A binder that lies against a helical surface has to satisfy two kinds of chemistry at once. Aromatic rings offer nonpolar area to cover, while the charged and polar groups among them give up water at a cost unless they find new partners. The DUF732 domain-containing protein of Mycobacterium fragae presents such a site, with tyrosine, tryptophan and phenylalanine set among glutamates, arginines and a glutamine.

Target sequence: MVAGIWLAPIAHADPQDQPFLSFLAEHNVGGDANTAIRAAHIACAQFTDGLPTSTVEAIVARQVPAVGGDRYWIMAGARQFYCPN

Starting binder, a 94-residue minibinder: LRRLAARVTRREDGLMDRLMAPTIKVSKLRMRIRAAERVERAGLPPPSPEAVEALSPGTRRRLRRMERKERRMMRRVARVKRHRERLERRIAAL

Computed backbone of the complex, before any changes:
Amino acid sequence: MVAGIWLAPIAHADPQDQPFLSFLAEHNVGGDANTAIRAAHIACAQFTDGLPTSTVEAIVARQVPAVGGDRYWIMAGARQFYCPN
Amino acid sequence: LRRLAARVTRREDGLMDRLMAPTIKVSKLRMRIRAAERVERAGLPPPSPEAVEALSPGTRRRLRRMERKERRMMRRVARVKRHRERLERRIAAL
């Protein structure tokens, strides 16, 4: 029997989003949650490419300027919850 | 001047990488303490010896020491970053 192709909707919440956003709240990072999550994934892509941390910081600052001075905490949260390796 | 800026950039990169590990360790310990506190608030017994230790005053003192170390490293990174930025502005003015 061939199971039919199930087009399940992509889950809107990654299980890591909740602990990531809690981590940011601990560090008084406000602002738009979706912007922070997008910046975290951008940071993870660069970390996965092996780029040095200060290069990743510069990339996040350029690509998501709205996060401003909060970018370190977004990068730390990304490293902890989205790309731990 | 450019060689100095390169050295300061390498130092900044090294300090940033060294800072990230303490940040993650502090976060993990805080999460353990909070999880144990939630169980205690619910009136439940601790689920493990690790949860008992997480609630101890010794663990809270350890967390405070780790937080101080992280803050000191953050200040070092900030100083080196300002130095790099100043050197880059001088180079751009040439």

All structures here were computed, and each effect came from comparing modelled interfaces, not from measurement.

The binder's first helix ran past the target's T53 and S54, across Y72 and W73, and on toward Q80, F23, F81 and E26. Its third helix reached the target's W73 and E57. Every mutation below was made in the binder, and each mutant was built on the running best and compared with it.

The first mutant was I24K/R34G. In the binder's first helix, I24 rested against the target's R79 and Q80, and R34 lay along E26 and formed a salt bridge with it. This mutant was predicted to bind more weakly. K24 only grazed Q80, G34 had no lasting contact, and the binder shifted, gaining a salt bridge from D17 to the target's R79 but lifting L19 off Y72. The lost packing or the lost charge pair could have been responsible.

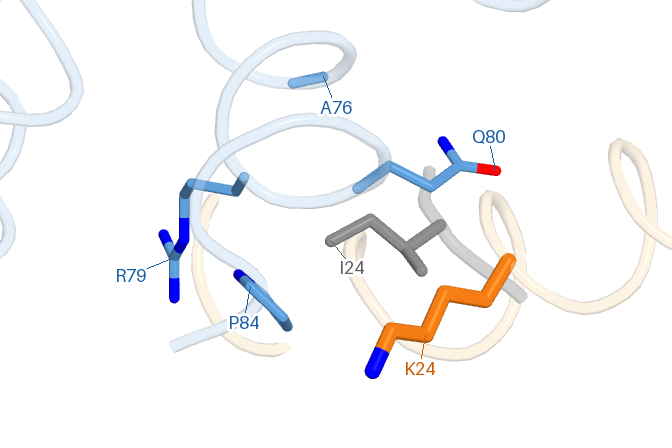
I24K beside the target's A76, R79, Q80 and P84, with the old side chain gray, the new one orange and target residues blue. Only one of the repeated predictions is pictured each time, with dashes for its possible hydrogen bonds; some don't hold up in repeat predictions, and the text doesn't count them.

M20F/M31D altered two methionines of the same helix. M20 nestled among the target's Y72, M75, A76 and R79, and M31 leaned on F81. Predicted binding was far weaker, and no reliable placement of the binder emerged. A rigid ring may not fit where a flexible methionine did, and aspartate is a poor partner for an aromatic face, but the two effects could not be separated.

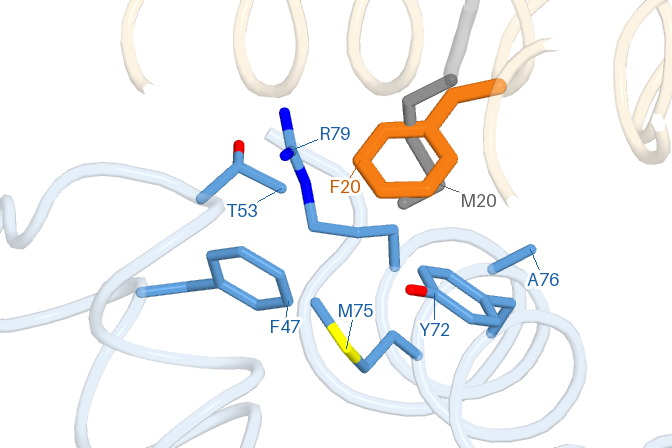
M20F among the target's F47, T53, Y72, M75, A76 and R79.

I24N/R34K returned to the isoleucine on the target's R79 and Q80 and the arginine paired with E26. The result was a mutant predicted to bind much more weakly. K34 kept the salt bridge, but N24 hardly reached Q80, and the binder again slid and lost the contact between L19 and the target's Y72. Since both mutants with a polar residue at position 24 moved, isoleucine may have helped to seat the helix.

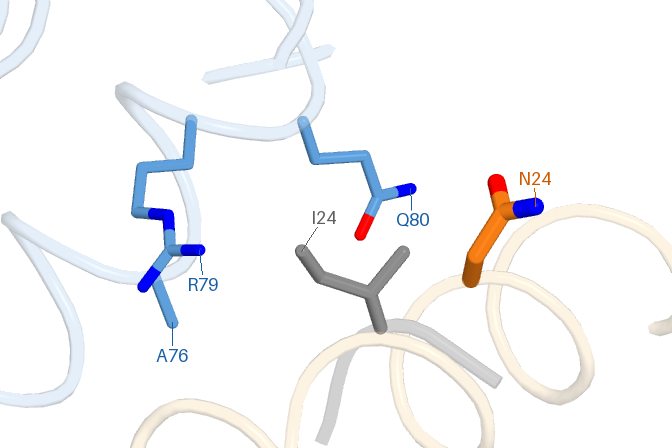
I24N with the target's A76, R79 and Q80.

M74F lay in the third helix, where the methionine touched the target's W73. This mutant was predicted to bind more tightly and became the running best. F74 packed against both W73 and Y72. The broad, flat ring probably covered these neighboring aromatic side chains better than a narrow methionine could.

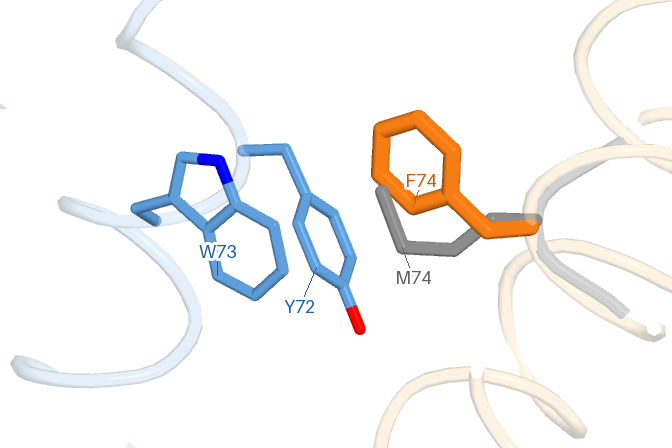
M74F next to the target's Y72 and W73.

S27L replaced a first-helix serine that sat against the target's F23 and hydrogen-bonded to Q80. The modelled binding was far weaker, with no dependable arrangement of the two chains. Leucine might seem a natural neighbor for phenylalanine, but it cannot make the hydrogen bond and probably needed more room than the site offered.

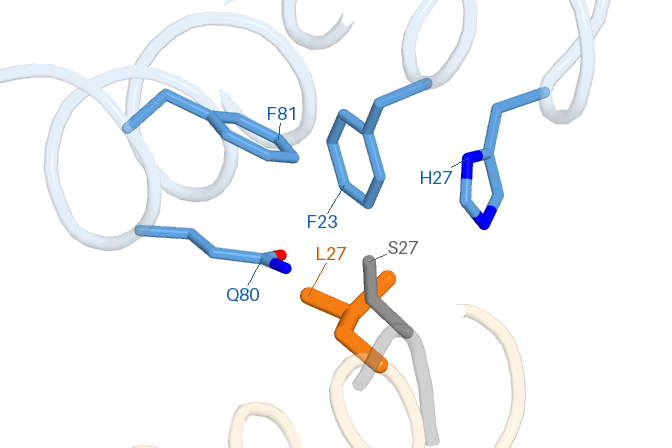
S27L laid onto the earlier design's pose, with the target's F23, H27, Q80 and F81.

In R30K/E85R, the binder's R30 had formed a salt bridge with the target's E26, while E85, in the third helix, had no regular partner. Predicted binding was essentially unchanged, so the running best stood. K30 preserved the bridge, R34 stopped packing on E26, and R85 came near the like charge of the target's R71. Lysine seemed an adequate substitute, although small opposing effects could have cancelled.

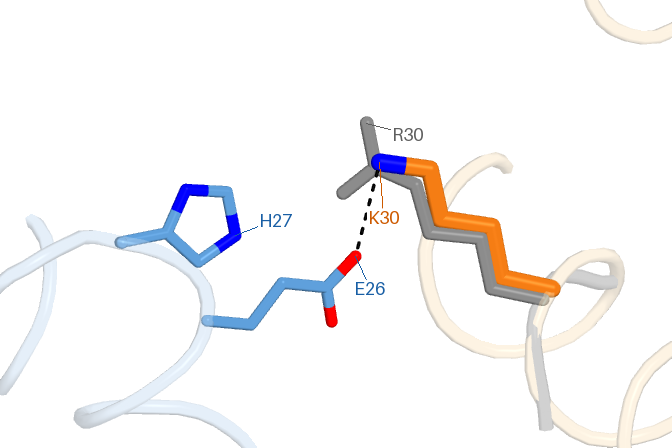
R30K near the target's E26 and H27.

S27N/R34H changed the serine that met the target's F23 and Q80, together with the arginine on E26. The pair was predicted to weaken binding greatly. N27 still touched F23 and hydrogen-bonded to Q80, now packing against it too, whereas H34 scarcely reached E26. Keeping the hydrogen bond was thus not enough, and either the larger amide or the missing salt bridge might have carried the cost.

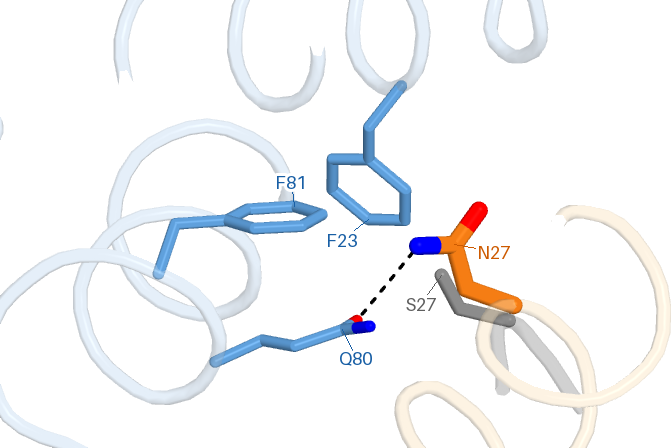
S27N with the target's F23, Q80 and F81.

D13S/M20G shortened two first-helix side chains: D13, which hydrogen-bonded to the target's S54, and M20, which lay among Y72, M75, A76 and R79. This mutant was expected to bind far more weakly and could not be docked convincingly. Glycine offers no side chain for packing and tends to loosen a helix, a plausible explanation, though D13S may have contributed.

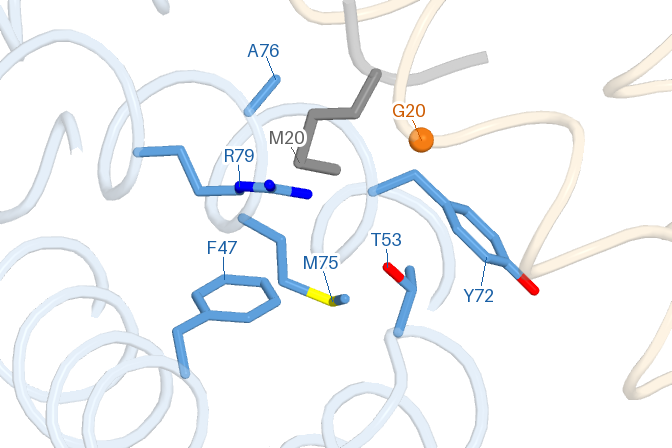
M20G with the target's F47, T53, Y72, M75, A76 and R79.

M16E/D17E involved the same stretch of helix. In the starting design M16 had packed on the target's T53 and Y72, and D17 hydrogen-bonded to both the side chain and backbone of T53 in the running best. Binding was predicted to be much weaker, and the binder's position became uncertain. E16 would bring negative charge toward the target's E57, while the extra methylene of E17 could spoil a close hydrogen-bond geometry.

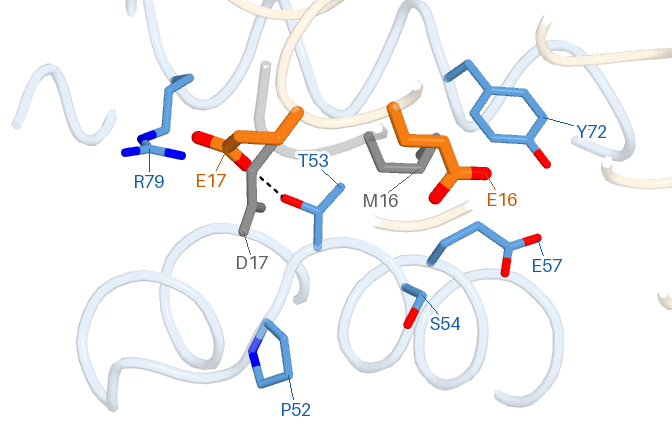
M16E and D17E beside the target's P52, T53, S54, E57, Y72 and R79.

D17A/S27P/F74M touched the aspartate bonded to the target's T53, the serine at F23 and Q80, and the phenylalanine on Y72 and W73. A large loss of binding was predicted, with no credible bound structure. Each mutation had a likely cost: alanine lacks a hydrogen-bonding side chain, proline disrupts helices, and F74M undid an earlier gain.

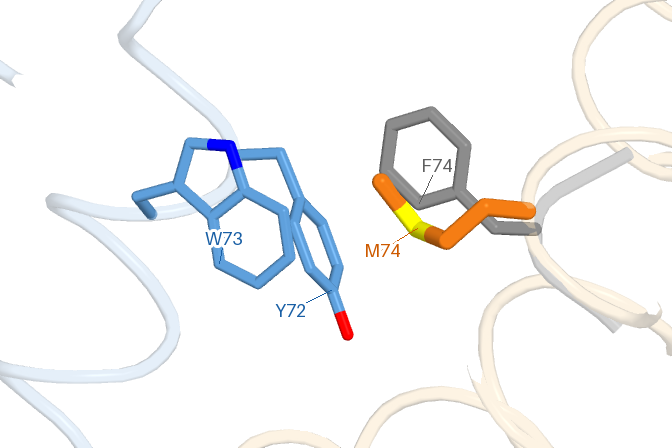
F74M laid onto the earlier design's pose, with the target's Y72 and W73.

S27D put a carboxylate in place of the hydroxyl that bonded to the target's Q80 beside F23. On its own, this mutation was predicted to make binding far weaker, and the model found no trustworthy pose. Aspartate is larger than serine and costly to strip of water. With leucine also disfavored, the position appeared to need something small and uncharged.

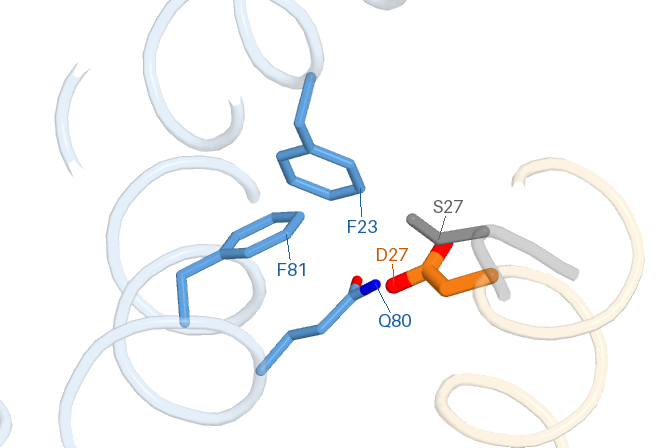
S27D laid onto the earlier design's pose, with the target's F23, Q80 and F81.

R30K/R76E combined a change at the arginine paired with the target's E26 and one at a third-helix arginine that made no steady contact. Tighter binding was predicted, and this mutant became the running best. Yet K30 only brushed E26, the binder's E76 stayed clear of the target, and R34 lost its packing on E26. The contacts did not explain the gain. Reducing the binder's large positive charge might have helped, but R76E was never tested alone.

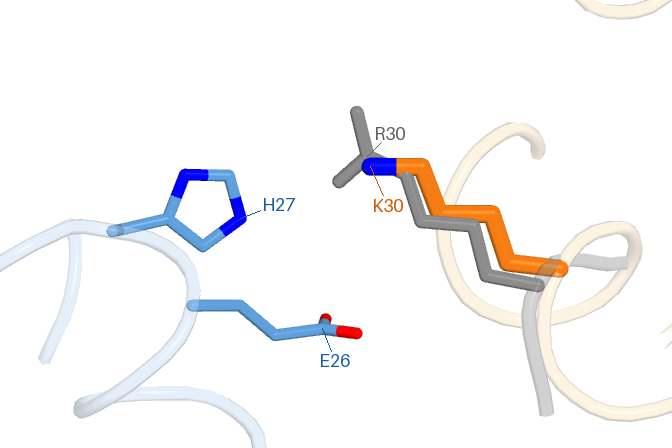
R30K with the target's E26 and H27.

P47A/R64E/H83E changed a loop proline and two third-helix residues of the binder, none in sustained contact with the target. The mutant was predicted to bind far more weakly. The new residues made no steady contacts either, so the interface offered no explanation. An effect on the binder's own fold was possible, and adding acidic residues was evidently no general recipe.

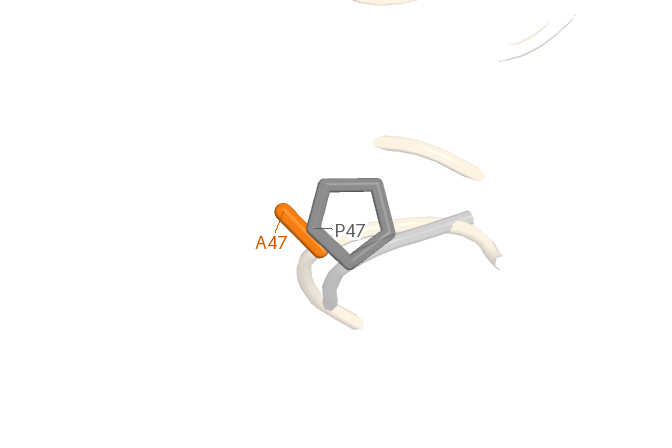
P47A, with the old binder laid onto the new pose and no target residue close enough to draw.

P22L/V26I/R90E also involved binder residues without regular target contacts, two in the first helix and one in the third. These mutations together were predicted to tighten binding and were carried into the running best. None of the new side chains engaged the target, but M16 regained packing on the target's Y72, and M20 added contact with T53 and a backbone hydrogen bond to Y72, while D13 no longer packed on S54. Removing a proline may have let the first helix settle more closely, although the credit belonged to the set.

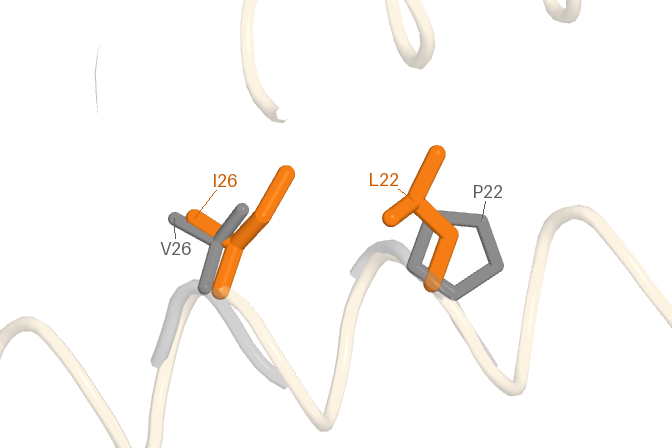
P22L and V26I, with no target residue near enough to draw.

K28R/E70D made two conservative exchanges at the rim, where the binder's K28 just reached the target's Q80 and E70 just reached W73. The predicted binding was weaker, and the mutant was set aside. Both contacts remained faint, with R28 also skimming the target's P84, but M16 left Y72 and packed against E57. That small rearrangement may have accounted for the loss.

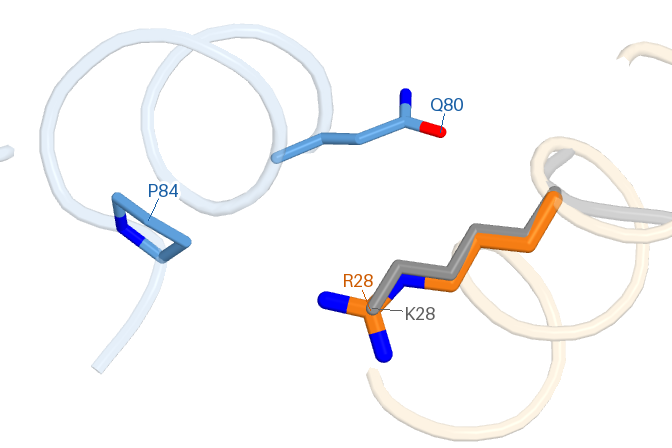
K28R near the target's Q80 and P84.

A5L/R34H changed a first-helix alanine with no steady contact and the arginine that bridged to the target's E26. This mutant was predicted to bind about as tightly as the running best, which was retained. L5 stayed away from the target and H34 hardly met E26. The salt bridge therefore seemed dispensable in this background, which suggested that S27N had been the more costly part of S27N/R34H.

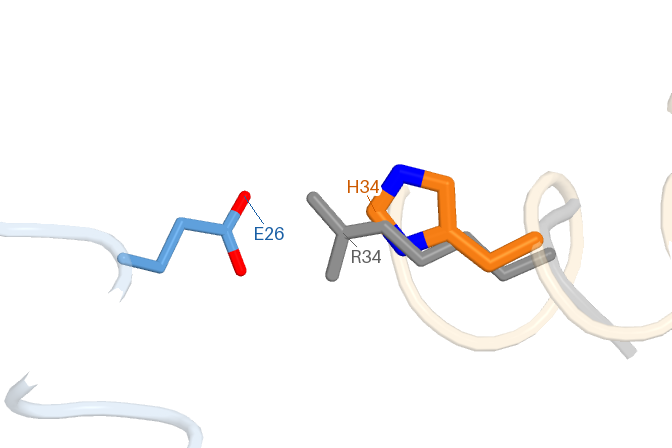
R34H with the target's E26.

M16D replaced the methionine that now covered the target's T53, S54 and Y72. Weaker binding was predicted. D16 kept packing only on T53 and sat near the negative charge of the target's E57, and the backbone hydrogen bond from M20 to Y72 disappeared. Lost nonpolar contact and charge repulsion were the likely causes, consistent with the earlier mutant containing M16E.

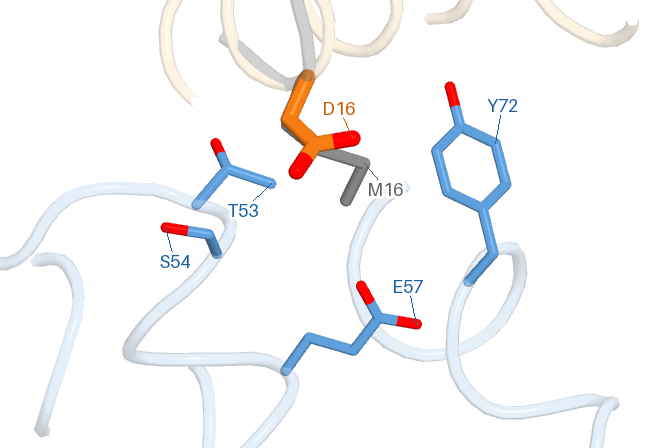
M16D among the target's T53, S54, E57 and Y72.

T23V/S27L/E70A removed three polar groups from the binder. T23 hydrogen-bonded to the target's Y72 and packed on Y72 and W73, S27 met F23 and Q80, and E70 lightly touched W73. The mutant was predicted to bind much more weakly and had no well-defined position on the target. S27L alone had already done as much, so little could be concluded about the other mutations.

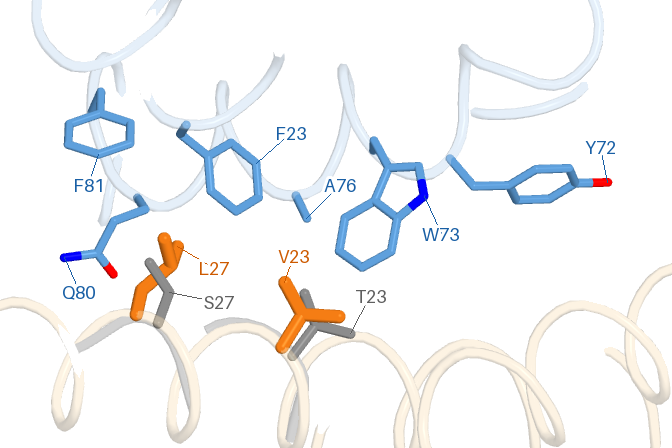
T23V and S27L with the target's F23, Y72, W73, A76, Q80 and F81.

L19Y/S27E/M31I changed three first-helix contacts: L19, which packed on the target's Y72 and bonded to it through the backbone, S27 at F23 and Q80, and M31 on F81. Far weaker binding was predicted, again without a reliable pose. A large, charged residue at position 27 fitted the earlier pattern, though the bulkier Y19 or branched I31 could have added to the loss.

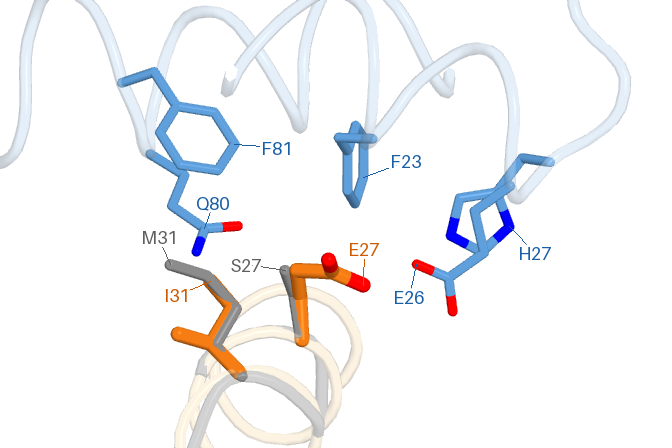
S27E and M31I laid onto the earlier design's pose, with the target's F23, E26, H27, Q80 and F81.

The best design overall was P22L/V26I/R30K/M74F/R76E/R90E. It was predicted to bind far more tightly than the starting binder, and its interface was modelled with confidence.

Final sequence: LRRLAARVTRREDGLMDRLMALTIKISKLKMRIRAAERVERAGLPPPSPEAVEALSPGTRRRLRRMERKERRMFREVARVKRHRERLEREIAAL

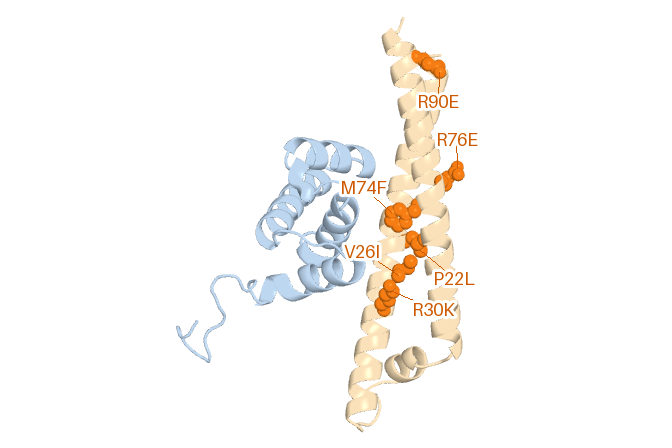
The final complex, with the target pale blue, the binder pale orange and side chains that differ from the start as orange spheres.

The predictions favored a binder that covered the target's Y72 and W73 with M16, L19, M20, T23 and F74. An aromatic ring at position 74 was the one gain traced to a single mutation. They also favored keeping nonpolar I24 against the target's R79 and Q80 and M31 against F81, and keeping D13 and D17 as hydrogen-bond partners for S54 and T53, although these were changed only alongside other residues. Position 27 called for a small, neutral serine between the target's F23 and Q80, since every mutant that replaced it was predicted to bind far more weakly.

At the edges of the final model, the binder's K30 and R34 paired with the target's E26, and K81 with E57, but the bridge from R34 appeared optional. The predictions argued against bulk or charge at position 27 and an acid at position 16, and less directly against polar residues at 24, glycine or phenylalanine at 20, and proline within the first helix. They favored an unbroken helix laying nonpolar side chains across the target's aromatic rings, with a serine where space seemed tightest.